The target was an archaeal flavodoxin.

Target sequence: MRKLVAYYSRTGNTRFVAEKIAEQLNADLCEVIDKKNRKGKLIYLTAGYAALREKLTKIEVTKSIQDYDFIIVGSPVWAGKIAPAIRTFLAKNDFSDKNVAFFVTLGGDKPEKALKNMKKAIAPKIPVEELGIINALKNPEEIEEQITTWCKEIQ

Starting minibinder sequence: GLSEEEVEEIVDEMERKDMDSLEDLRRQRDVVLYMLELNPNDQDLNEHLRAVEEEIEEAKRRERRRRRQ

In silico complex, binder last:
């Protein structure tokens, strides 16, 4: 079984979790790059608004999902929604012959709304497992244990 | 409150320029408030609201001092 962890990260929280999952599963990494020029000191608000309005964006990926059997997809949560880059990735690709798992990273709200939003973006495909990680870079040792447990469940 | 179209216009401006004037700070607050209507317990949004309100109060103080000169 070939495994891929596809993620978008702005501040490193999602990248940290993605890298730990890939290490545990011996999976390849796929960075989903948001090509929209999101510059300025107000980027958090403008990107958050784009996520809130469920906007799509122009993306590039560093790997294709074609050669993988199990795809783990990770997104930060902005205003209760997944990032536009991940929404686009889920919409542009065919996951019908893949097993899929989701994770989200967030800064202190509950993950359930964001995970529901993420599942809707890939409908009707149902992920095999879901994970919400809160404050990944603030508690790295505690988060690594949580990741290890989750990875044993989804293998 | 603001319409969706009004919020979109403000967000477009945020992508193009710095918004540091008192008027611009108030428009930033309005966008944060719009987003909080859908996610009232979002910690990041509430923290941003507190920060922009503090900046607004400081900008008011600077504007009062400037007018006396």

Every structure and effect described here was computed, and none rests on a binding measurement.

Carrying p.Asp44Phe in helix 3, the binder was predicted to interact more strongly with the target than the starting design did. The aspartate had hydrogen-bonded to and rested against target Tyr44. Phenylalanine gave up that bond but lay against target Arg10, Tyr44, Gly48 and Trp78, suggesting that this aromatic patch suited a broad nonpolar ring. Elsewhere, binder Asp42 gained a hydrogen bond to the backbone of target Gly80, while binder Asp20 lost its salt bridge to target Lys41. This became the best design so far.

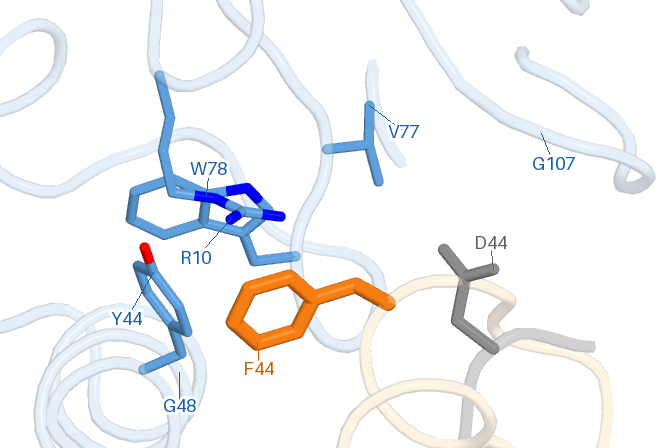
The p.Asp44Phe replacement, old side chain in gray and new in orange, with target residues including Arg10, Tyr44 and Trp78 in blue. Each close-up shows one of several predicted models, with close polar atoms joined by dashes; the text follows the consensus of the predictions, so the two can differ.

For p.Glu8Lys in helix 1, the model indicated binding about equal to that of the best design so far. Glutamate had packed against and hydrogen-bonded to target Tyr49, and formed salt bridges with target Arg53 and Lys55. Lysine only grazed Tyr49. Those charge pairs apparently contributed little, perhaps because water competed for them. Glu8 stayed.

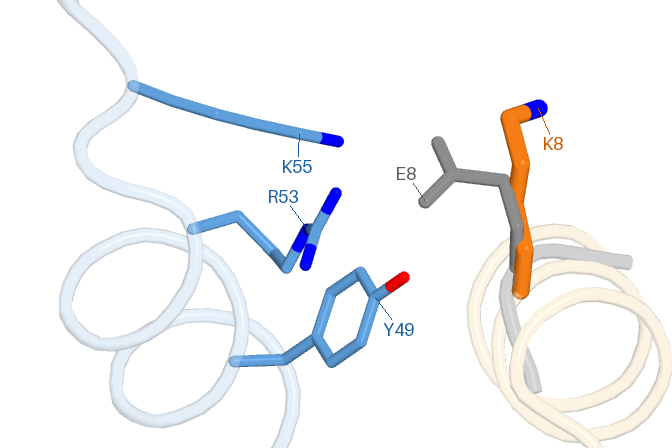
The p.Glu8Lys replacement beside target Tyr49, Arg53 and Lys55.

The loop replacement p.Asn39Val left the predicted stability of the complex essentially unchanged. Asparagine had sat against target Ala79, hydrogen-bonding to its backbone and to target Lys113. Valine, whose side chain cannot form such bonds, merely brushed target Leu52 and Ala79. A new salt bridge between binder Glu15 and target Arg38 may have offset some of the loss. The replacement was not kept.

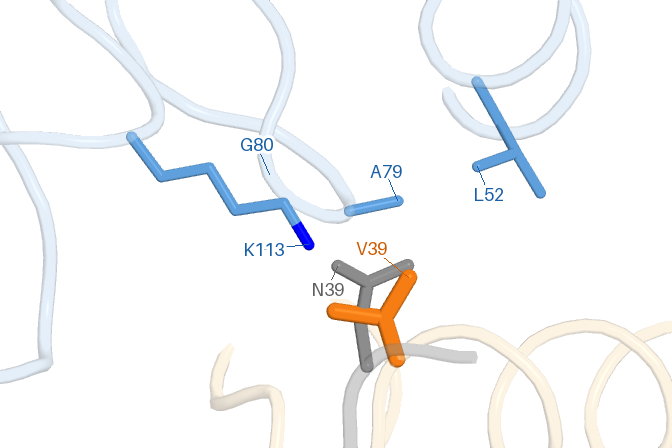
The p.Asn39Val replacement near target Leu52, Ala79 and Lys113.

The p.Tyr34Leu variant's predicted grip on the target was looser than that of the best design so far. Neither side chain at this helix 2 position made lasting contact with the target, and binder Met35 even gained a contact with target Gly48. The contacts therefore did not explain the decline. Tyr34 was retained.

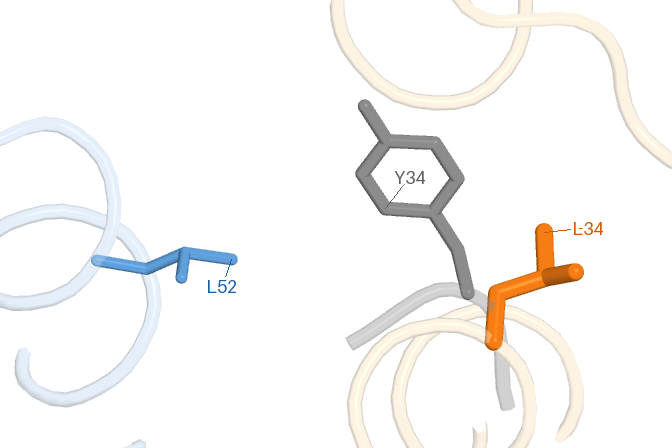
The p.Tyr34Leu replacement, shown with target Leu52.

With p.Glu15Ala in helix 1, modelled engagement with the target weakened. Glutamate had formed a salt bridge with target Lys36 and leaned on target Thr46, whereas alanine held no persistent contact. Its methyl group presumably lacked both the reach and the charge for this spot. Glu15 stayed.

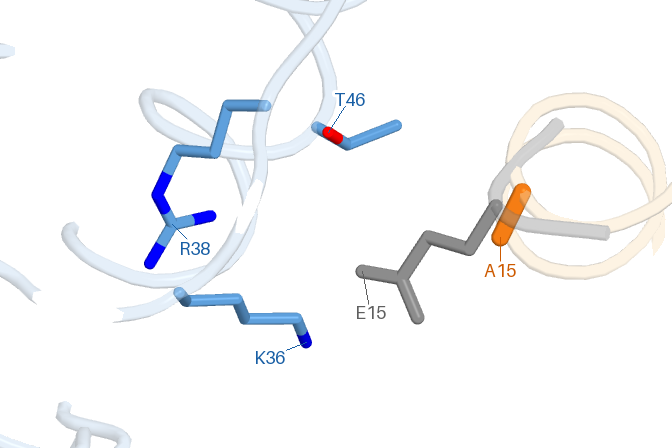
The p.Glu15Ala replacement with target Lys36, Arg38 and Thr46.

Carrying p.Leu25Tyr in helix 2, the binder formed a stronger predicted interaction than the best design so far. Leucine had scarcely reached target Leu42, but tyrosine packed against it. The larger ring probably covered more of that nonpolar side chain, enough to outweigh binder Arg62 coming close to the similarly charged target Lys41. Tyr25 was carried forward alongside Phe44.

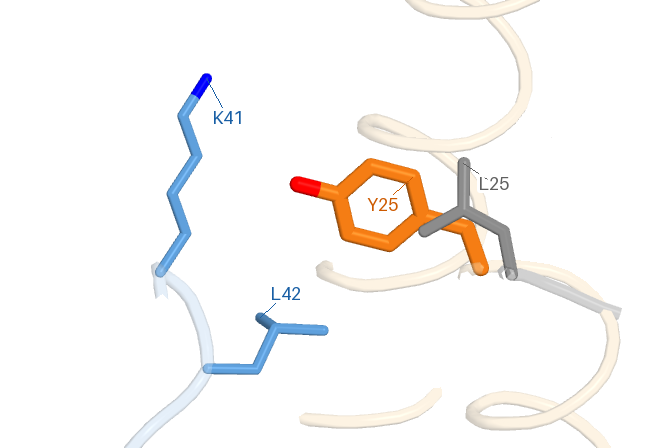
The p.Leu25Tyr replacement next to target Lys41 and Leu42.

For p.Phe44Met, the model indicated impaired binding. Phenylalanine had spanned target Arg10, Tyr44, Gly48 and Trp78, of which methionine kept only Trp78. New packing of binder Val31 and Met35 on target Leu45 did not make up the difference. Nonpolar character alone seemed insufficient here, as a slim, flexible chain covered less than the ring. Phe44 remained.

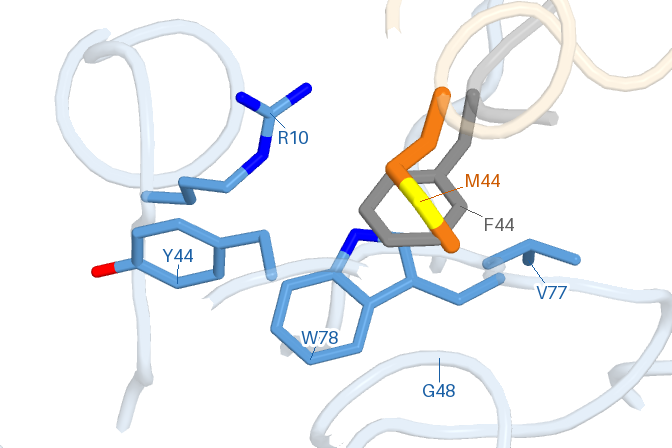
The p.Phe44Met replacement among target Arg10, Tyr44, Gly48 and Trp78.

The p.Glu4Val replacement, near the start of helix 1, left the computed complex about as stable as before. The salt bridge from glutamate to target Arg53 disappeared, and valine found no regular partner. That ion pair thus appeared dispensable, but removing it brought no advantage, and Glu4 stayed.

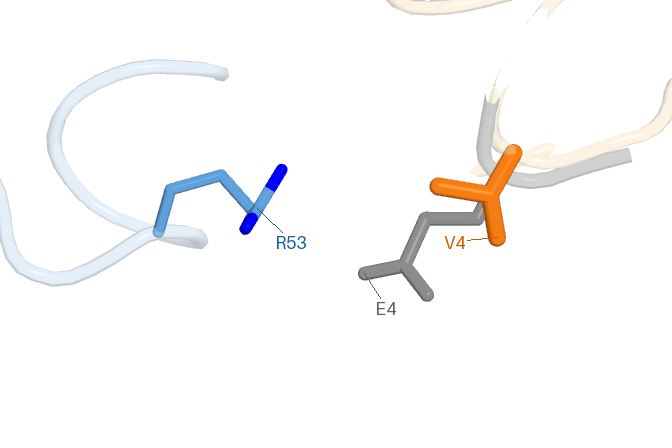
The p.Glu4Val replacement beside target Arg53.

The p.His48Ile variant's modelled grip was tighter than that of the best design so far. In helix 3, histidine had rested on target Tyr44, and isoleucine extended that contact to target Leu45. Binder Val31 and Met35 also settled onto this leucine, although binder Glu15 lost touch with target Thr46. A branched hydrocarbon probably fitted this greasy surface better than a polar imidazole. Ile48 joined Tyr25 and Phe44.

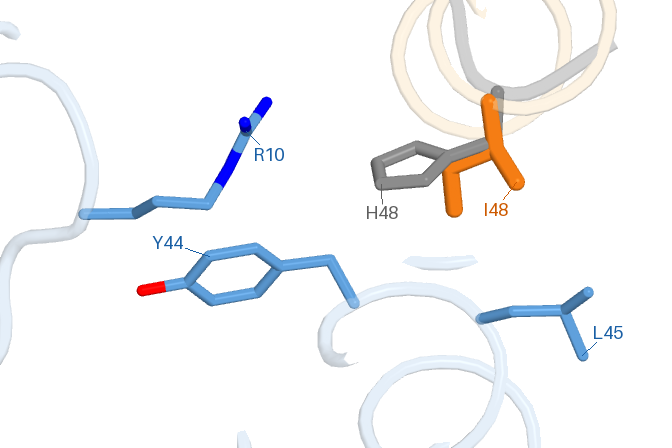
The p.His48Ile replacement with target Arg10, Tyr44 and Leu45.

With p.Asp42Asn, in the loop before helix 3, predicted engagement with the target fell sharply. Aspartate had hydrogen-bonded to the backbone of target Ala79 and Gly80, while asparagine only skimmed those residues and target Asp109. Binder Phe44 also lost its contact with target Arg10, and binder Glu47 lost its salt bridge to that arginine. A carboxylate can accept hydrogen bonds from backbone NH groups through both oxygens, so the similarly sized, neutral amide may have failed to anchor the loop and its neighbours. Asp42 was retained.

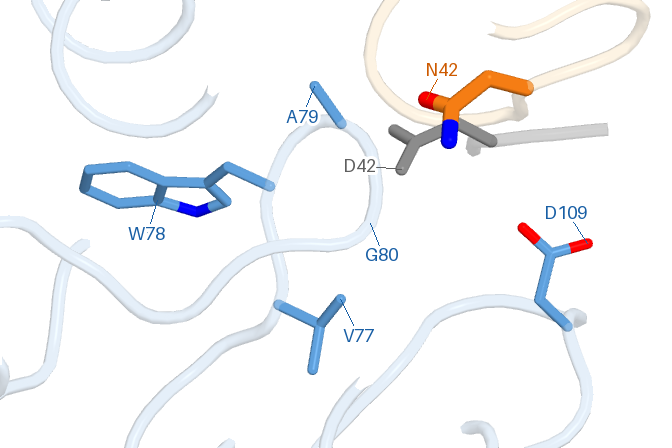
The p.Asp42Asn replacement near target Ala79, Gly80 and Asp109.

Carrying p.Phe44Met, now with Ile48 present, the binder had a weaker predicted interaction than the best design so far. Methionine reached target Arg10 and Trp78 but missed the ring's contacts with target Tyr44 and Gly48. Binder Asp42 also lost its bond to target Gly80. In both backgrounds, the ring seemed to fill the site more completely, and Phe44 stayed.

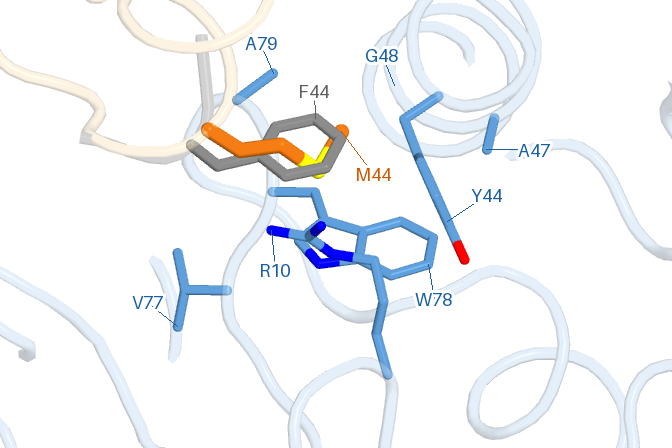
The p.Phe44Met replacement with target Arg10, Tyr44, Gly48, Trp78 and Ala79.

For p.Glu4Ser, the model indicated essentially unaltered binding. Serine gave up the salt bridge to target Arg53 and made only glancing contact with target Tyr49. Together with the valine result, this suggested that binder position 4 needed neither charge nor length. The replacement was set aside.

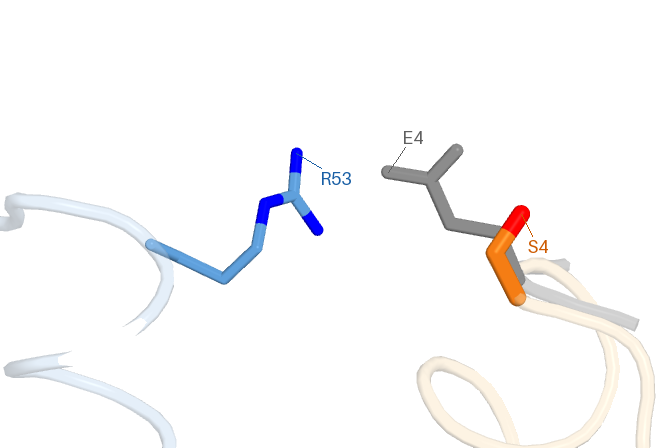
The p.Glu4Ser replacement, shown with target Arg53.

The loop replacement p.Asn41His made no appreciable difference to the predicted stability of the complex. Asparagine and histidine both lay at the fringe of target Gly107 and Asp109. The imidazole found no firmer contact, which probably explained the similar result, and binder Asn41 remained.

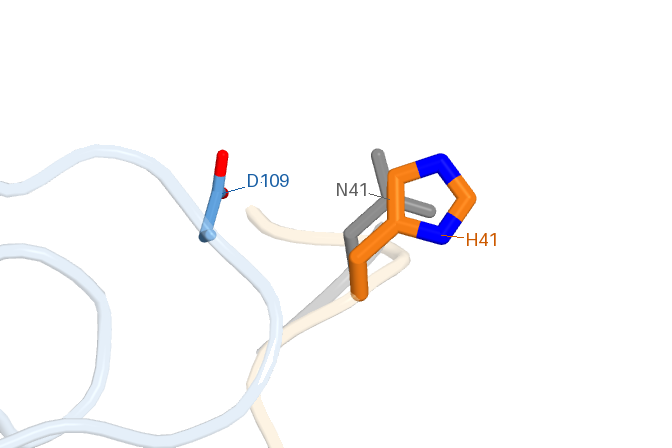
The p.Asn41His replacement near target Asp109.

The p.Asn39Val variant, now including Tyr25 and Ile48, had a computed grip no tighter or looser than that of the best design so far. Valine packed against target Ala79 but lacked asparagine's hydrogen bonds to it and to target Lys113. As in the earlier valine design, binder Leu38 lost contact with target Leu52, and binder Asp42 lost its bond to target Gly80. This time binder Asp18 gained a bond to the backbone of target Gly40, possibly compensating. Asn39 stayed.

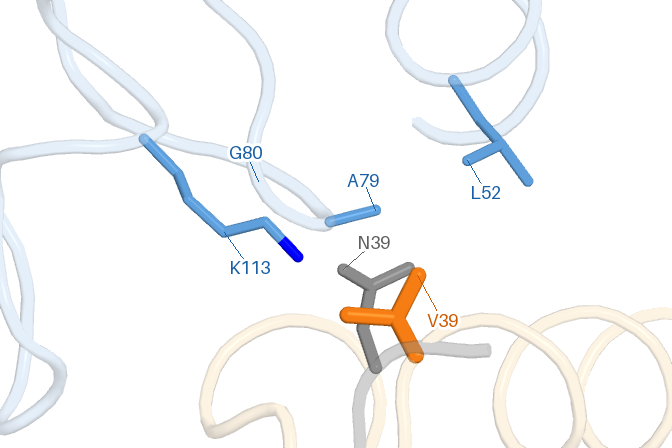
The p.Asn39Val replacement with target Leu52, Ala79, Gly80 and Lys113.

With p.Glu8Gln, modelled engagement with the target held steady. Glutamine preserved the packing and hydrogen bond to target Tyr49, and traded the salt bridges to target Arg53 and Lys55 for a hydrogen bond to Arg53. Since lysine had also been tolerated, negative charge seemed unnecessary here. The replacement was not adopted.

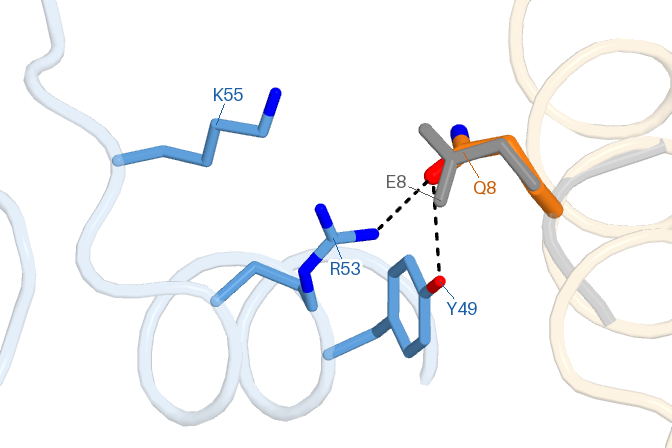
The p.Glu8Gln replacement beside target Tyr49, Arg53 and Lys55.

Carrying p.Gln43Arg in helix 3, the binder formed a predicted interaction that roughly matched that of the best design so far. Both side chains lay against target Gly107, but arginine also brought positive charge near target Lys138. Any repulsion was apparently mild, and Gln43 was kept.

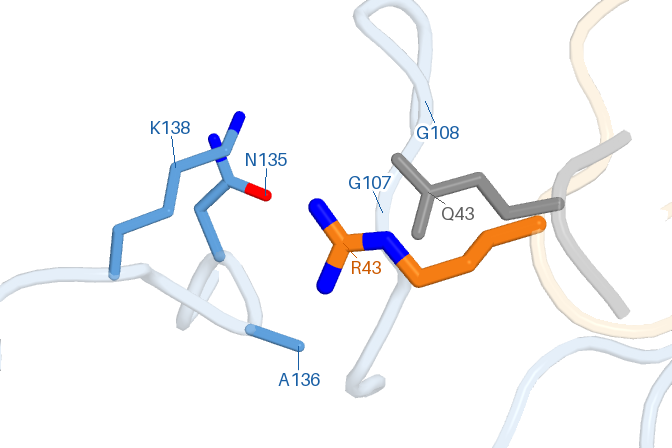
The p.Gln43Arg replacement near target Gly107, Asn135 and Lys138.

The best design overall combined p.Leu25Tyr, p.Asp44Phe and p.His48Ile. It was predicted to bind far better than the starting design, and its interface was modelled with confidence.

Final sequence: GLSEEEVEEIVDEMERKDMDSLEDYRRQRDVVLYMLELNPNDQFLNEILRAVEEEIEEAKRRERRRRRQ

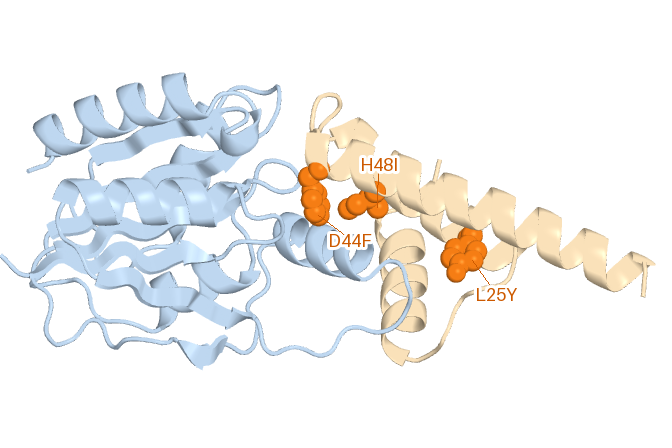
The whole final complex, with the target in pale blue, the binder in pale orange and side chains that differ from the start as orange spheres.

Against this flavodoxin, the predictions favored broad nonpolar coverage. Binder position 44 did best with an aromatic ring across target Arg10, Tyr44, Gly48 and Trp78. Position 48 benefited from a branched hydrophobic side chain against target Tyr44 and Leu45, and position 25 from a large ring against target Leu42. Binder Val7, Val11, Met14, Val31, Val32, Met35 and Leu38 extended the packing over target Leu45, Thr46, Tyr49 and Leu52, although their individual contributions were not tested.

Among polar contacts, the predictions most strongly favored a carboxylate at binder position 42, facing the backbone of target Ala79 and Gly80. They also favored glutamate at position 15, reaching target Lys36. Binder positions 4, 8, 39, 41 and 43 tolerated the replacements tried but gained nothing from them. The choices to avoid in these models were asparagine at binder position 42, aspartate or methionine at 44, alanine at 15 and, for reasons the contacts did not reveal, leucine at 34.